# Minibinder design against the acetylase RimI

The target was the ribosomal protein S18 acetylase RimI from Nocardioides.

Target sequence: MEPPAVRPAVRHARAADLARIQAIEDAGVPLFEEQFGDLTGDVLASPGDDGRDRVGEPGYLLVSGPVGEPVGFAHVVYVDGLAHLAQLSVLPTEARRGVGSALVREALAEAWHAGFDRMTLTTYRDVPFNGPFYARLGFEEAGETEPFLRRQRDHERSLGLDRHGPRVVMVARLGRPRRP

Starting minibinder: DAALFAAFAALQQLDRVGLPDEEKKELARKLIRKYEREGNSEKAVRLLSPFLENLDDWESVERRYRALAQ

In silico complex, binder last:
Amino acid sequence: MEPPAVRPAVRHARAADLARIQAIEDAGVPLFEEQFGDLTGDVLASPGDDGRDRVGEPGYLLVSGPVGEPVGFAHVVYVDGLAHLAQLSVLPTEARRGVGSALVREALAEAWHAGFDRMTLTTYRDVPFNGPFYARLGFEEAGETEPFLRRQRDHERSLGLDRHGPRVVMVARLGRPRRP
Amino acid sequence: DAALFAAFAALQQLDRVGLPDEEKKELARKLIRKYEREGNSEKAVRLLSPFLENLDDWESVERRYRALAQ
Repeated sequence: MEPPAVRPAVRHARAADLARIQAIEDAGVPLFEEQFGDLTGDVLASPGDDGRDRVGEPGYLLVSGPVGEPVGFAHVVYVDGLAHLAQLSVLPTEARRGVGSALVREALAEAWHAGFDRMTLTTYRDVPFNGPFYARLGFEEAGETEPFLRRQRDHERSLGLDRHGPRVVMVARLGRPRRP
Repeated sequence: DAALFAAFAALQQLDRVGLPDEEKKELARKLIRKYEREGNSEKAVRLLSPFLENLDDWESVERRYRALAQ
């Protein structure tokens, strides 16, 4: 009999975590380099957002890992009546431990408890740790039907993000989580 | 009112994170400027403005939110 799976704990960020947030995001650049090749000068290789800036946005910042030593984060912003997953990042050394899935599941649960009926994101449709990953968690491709989503996609196009491949809006419909 | 709810959530996050008061006020000032520029968020500004004076414990913020949300 195999031992039961240990699920990563997820919590809200504290001040001690914030100095580590940018580095977690930046650690993902090599994963995109494996997909797209050299990213020197590309916006994908630009420094990630500072954790202090993230907690200044309406929404929530979830992390996994010990206080002051997070290994992954999910940043959800509340904008124009939407709950939007702005960033999901996990240290590559923690890949395949379910940290990303745990962060997304908790992000979905919190948005439902906050009264939202859906969560949105934008991502690369075909990169395995993007579109296909979110699809397994209940996200589906959708249109740019809300003004914020159109602005977000327009901004991404202006940065040149689409030259690496199709980017899409995805939406998950929210429901009562199985536990709080 | 989506902006009011978002402002309340922002204050909740700032309280939860535990930043020093000066940093919390600076982030709140950025939010107020954003909402004033957008021009659609009078209640959100009313929720946030007393926070700049360091006048509020969390209970007071919640009470003000509920009053504004009615």

All structures here were modeled, and every binding outcome is a prediction drawn from those models, not a measurement.

## The first helix and the target's Y78–F116 patch

Step 1 introduced A2F and P50Q. The binder's A2, in helix 1, only grazed target G81, and its P50, in helix 3, made no lasting contact. The variant ranked better and became the incumbent. F2 lay against target Y78, V79, D80, G81 and F116, while Q50 stayed out of the interface. Covering this partly aromatic patch with a ring probably explained the gain, although the mutations were not tested separately.

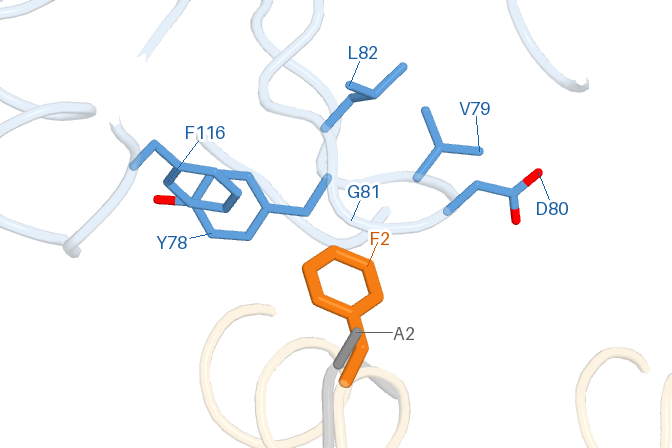
A2F beside target Y78–L82 and F116, with the old side chain gray, the new one orange and target residues blue. Dashes in these pictures mark polar contacts in a single prediction; the text goes by what most predictions agree on, which may be fewer bonds.

## Binder positions 14–19 and their surroundings

Step 2 combined V17F and L19R. Binder V17, at the end of helix 1, touched target R14, A15 and V55 and shared a backbone hydrogen bond with A15; L19, in the following loop, touched target L18. The pair was predicted to be severely damaging. F17 reached additional residues, and R19 hydrogen-bonded to the target's R52 backbone, but the A15 bond disappeared. Binder Q13 also lost target Y60 and L61, suggesting that the bulky ring displaced the helix.

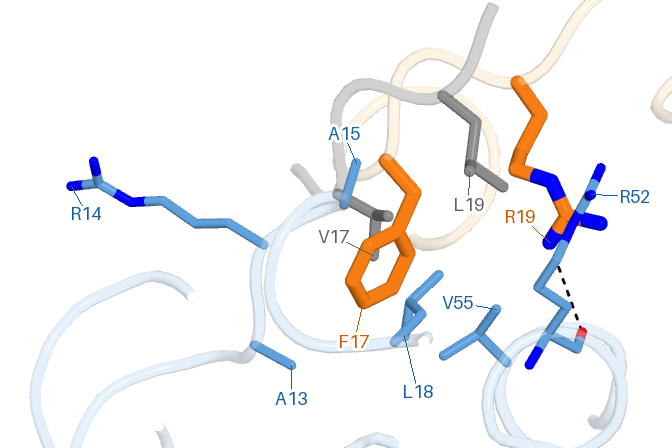
V17F and L19R with target A13–A15, L18, R52 and V55.

Step 3 changed the same valine through V17A and added Y35F in helix 2, where the tyrosine only brushed target P58. Predicted binding was essentially unchanged, so the incumbent stayed. A17 gave up side-chain contact with target A15 and V55 but kept the backbone bond, which may have mattered more. F35 remained marginal.

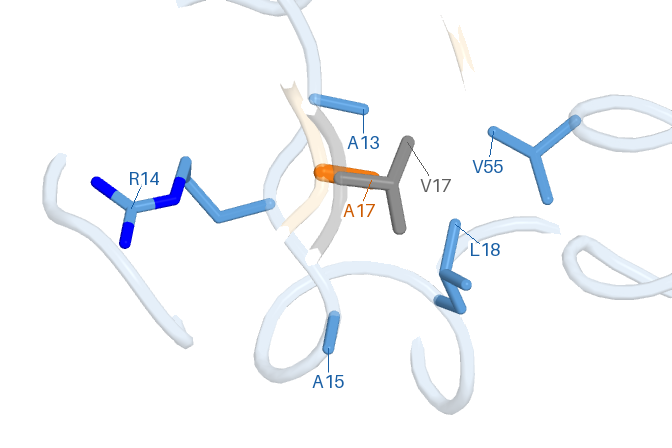
V17A with target A13–A15, L18 and V55.

Step 4 paired L14Q with K34R. Binder L14 skimmed target V55, and K34, in helix 2, had no stable partner. The result was predicted to be neutral and was not kept. Q14 made no lasting contact, while R34 formed a salt bridge with target E57. Exposed charge pairs compete with water, which may explain the lack of benefit.

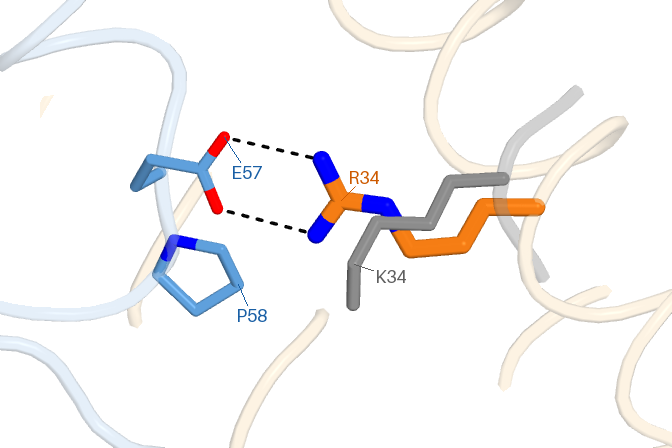
K34R with target E57 and P58.

## Helix 1 packing and the binder's body

Step 5 made F2L, F5L and L19A. Both phenylalanines rested on the target's Y78–F116 patch, and L19 on target L18. This variant ranked worse than the incumbent. L2 retained only G81 and F116, L5 kept the old partners and added target A114, and A19 lost contact. Binder V17 also lost its bond to A15. Reduced nonpolar coverage at both ends of the helix was a plausible cause.

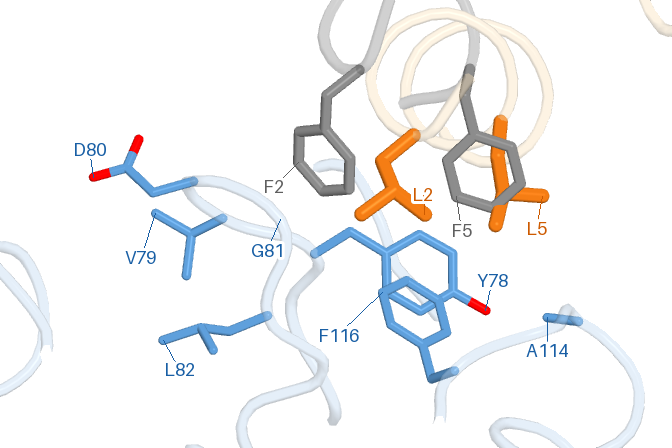
F2L and F5L with target Y78–L82, A114 and F116.

Step 6 introduced L52I in binder helix 3, and W58M and S60G in helix 4. None of the original residues touched the target consistently. The combination was predicted to boost binding and became the new incumbent. The replacements also stayed off the interface, though binder L19 gained contact with target A15. The contacts did not readily explain the improvement.

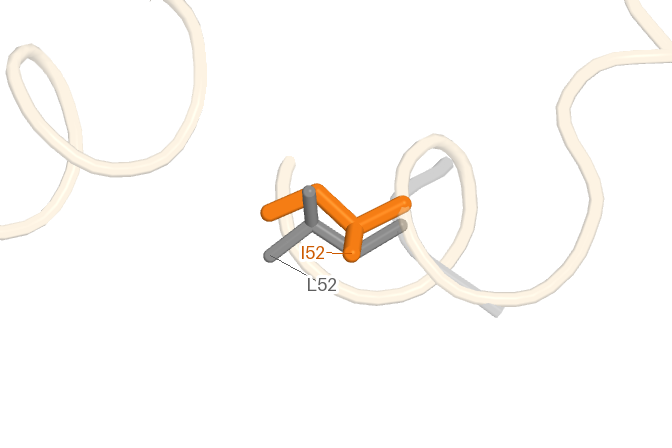
L52I, with no target residue close enough to be drawn.

## The surface around target P58

Step 7 combined F5E, A6E and E23Y. Binder F5 lay on target Y78 and F116, A6 on P58, and E23, in helix 2, now only grazed R52. The variant ranked far worse. No reliable binding arrangement emerged, so new contacts could not be assigned. Placing carboxylates against nonpolar surfaces, where they would have to shed water, was the likeliest problem.

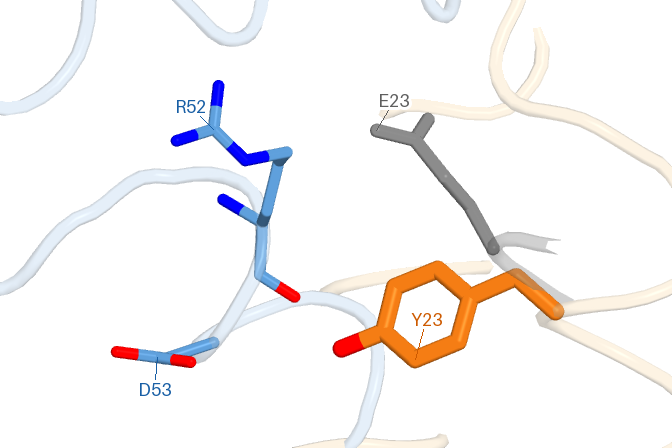
E23Y with target R52 and D53, the variant overlaid on the earlier design's pose.

Step 8 made A6I, A9S and L31Y. Binder A6 and L31, the latter in helix 2, both touched target P58, while A9 sat against Y78. Together they were predicted to diminish binding sharply. I6 added Y78, S9 stayed on it, and Y31 hydrogen-bonded to the target's G56 backbone. However, binder F2 lost Y78, V79 and D80, perhaps because the larger side chains shifted helix 1.

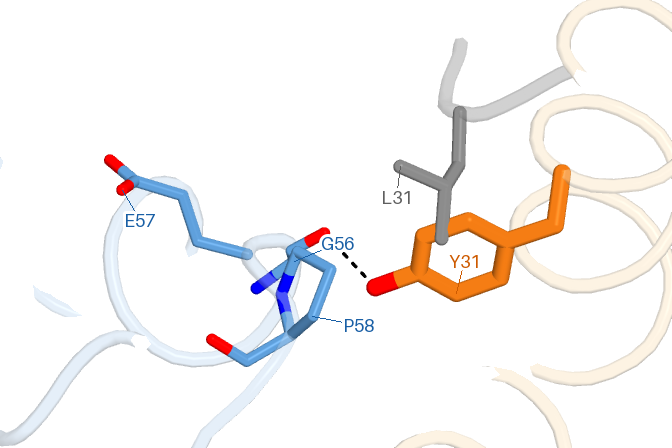
L31Y with target G56, E57 and P58.

## The two ends of helix 1

In step 9, V17F accompanied G18W. Binder V17 contacted target A15 and V55, and the loop residue G18 lightly touched A15. This design was predicted to bind much worse. W18 remained marginal, while F17 repeated the pattern of step 2: broader contact, no backbone bond to A15, and Q13 separated from target Y60 and L61. The recurrence pointed to crowding by F17.

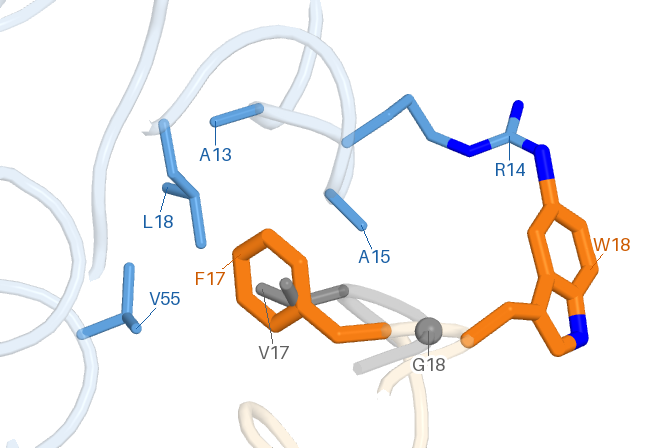
V17F and G18W with target A13–A15, L18 and V55.

Step 10 paired F2P with V17A, replacing the ring on the target's Y78–F116 patch and the valine beside A15 and V55. The outcome was predicted to be deleterious. P2 only brushed target G81, while A17 preserved the backbone bond. Since V17A had been tolerated in step 3, losing F2 was the likelier cause.

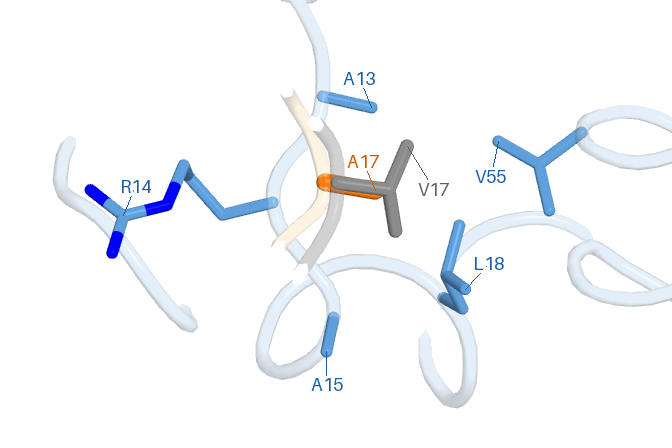
V17A with target A13–A15, L18 and V55.

Step 11 introduced F2R and F5K, again replacing the rings that met target Y78 and F116. It ranked worse than the incumbent. R2 touched target D80 and G81 and hydrogen-bonded to the D80 backbone, while K5 merely grazed A114. The new polar bond apparently could not make up for uncovering the target's aromatic residues.

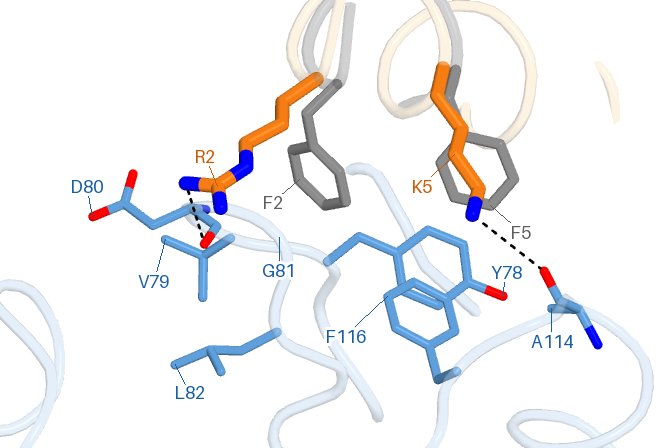
F2R and F5K with target Y78–L82, A114 and F116.

## The target's R52–L61 stretch and its neighbors

Step 12 combined A6I and L27E. Binder A6 touched target P58, and L27, in helix 2, lay over G56. The pair was predicted to be damaging. I6 again reached Y78, and E27 kept G56 while forming a salt bridge with target R52. Meanwhile, binder L19 moved from target A15 and L18 to R52, and Q13 lost Y60. The disturbed packing may have outweighed the charge pair.

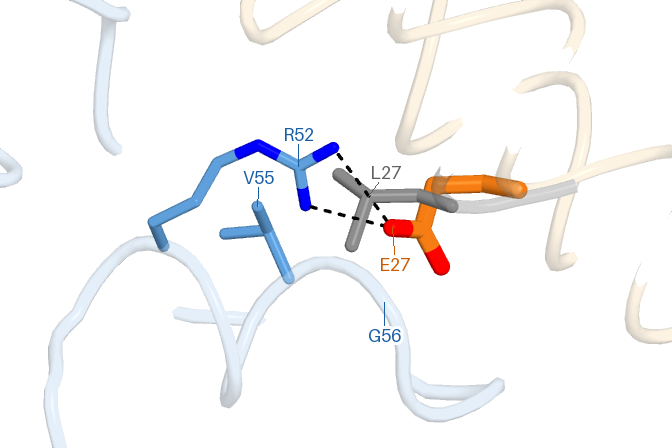
L27E with target R52, V55 and G56.

Step 13 made L14I and L31N, replacing binder leucines that skimmed target V55 and rested on P58, respectively. These mutations were predicted to be tolerated, without displacing the incumbent. I14 touched target G56, and N31 traded P58 for a hydrogen bond to the G56 backbone. The gains and losses may have balanced.

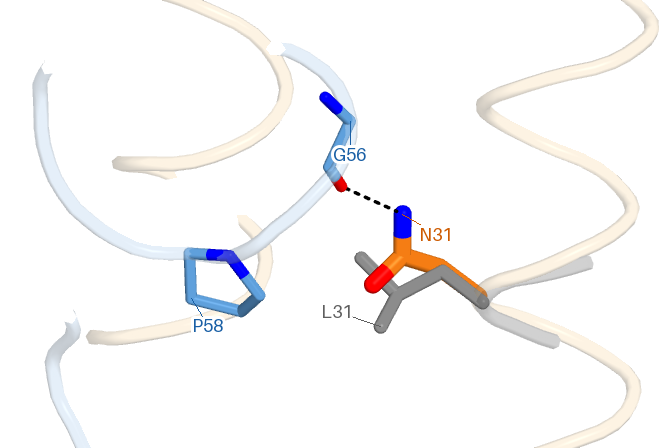
L31N with target G56 and P58.

Step 14 paired F2T with A6M. Binder F2 covered the target's Y78–F116 patch, and A6 faced P58. The variant ranked far worse. T2 made no lasting contact, while M6 touched both P58 and Y78. Extra bulk at position 6 apparently could not substitute for the ring and may have added crowding.

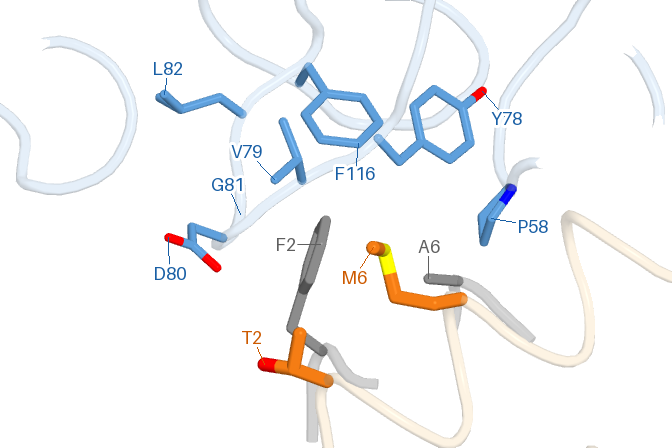
F2T and A6M with target P58, Y78–L82 and F116.

Step 15 combined F2H, F5M and Q13K. Both rings met target Y78 and F116; binder Q13 lay against V55 and Y60 and hydrogen-bonded to the backbones of V55, E57 and L61. A large loss of binding was predicted. H2 retained only G81, while M5 kept its partners. K13 bonded to V55, E57 and G59 but lost Y60 and L61. Unlike glutamine, lysine's side chain cannot accept hydrogen bonds, which may have compounded the lost packing at position 2.

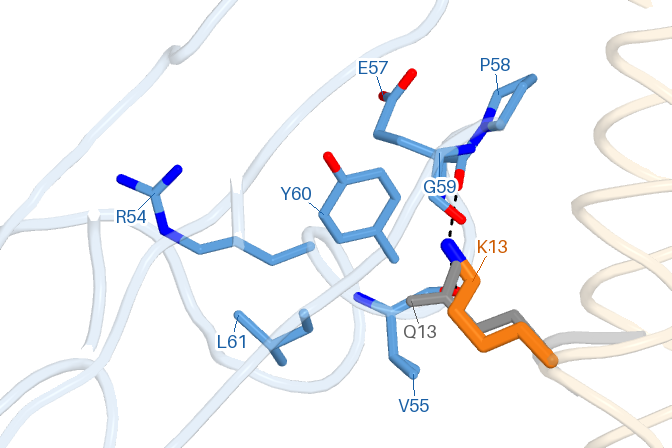
Q13K with target R54, V55 and E57–L61.

## What the predictions favor at this interface

The best design came from step 6, carried A2F, P50Q, L52I, W58M and S60G, and ranked far better than the start, with a confidently modeled interface.

Final sequence: DFALFAAFAALQQLDRVGLPDEEKKELARKLIRKYEREGNSEKAVRLLSQFIENLDDMEGVERRYRALAQ

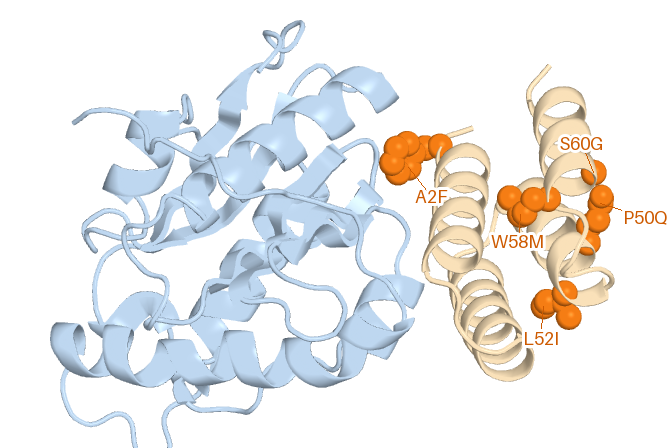
The final complex, with the target pale blue, the binder pale orange and side chains that differ from the start as orange spheres.

The predictions favored phenylalanines at binder positions 2 and 5, covering target Y78 and F116. Every variant that replaced F2 ranked worse, though each carried other mutations. Small alanines suited positions 6, 9 and 10, against target P58 and Y78. Q13 appeared to anchor the center through bonds to the target backbone, while valine or alanine at 17 could preserve the bond to A15. Binder L19 and L27 supplied nonpolar contact with target L18 and G56, and position 31 tolerated leucine or asparagine. The binder's R16 contact with H12 and K30 salt bridge with D53 were not tested by mutation.

The models argued against charges on the nonpolar face of helix 1, bulk at 6 or 17, and trading packing for peripheral salt bridges. Above all, they favored keeping F2, Q13 and the backbone of position 17 seated together.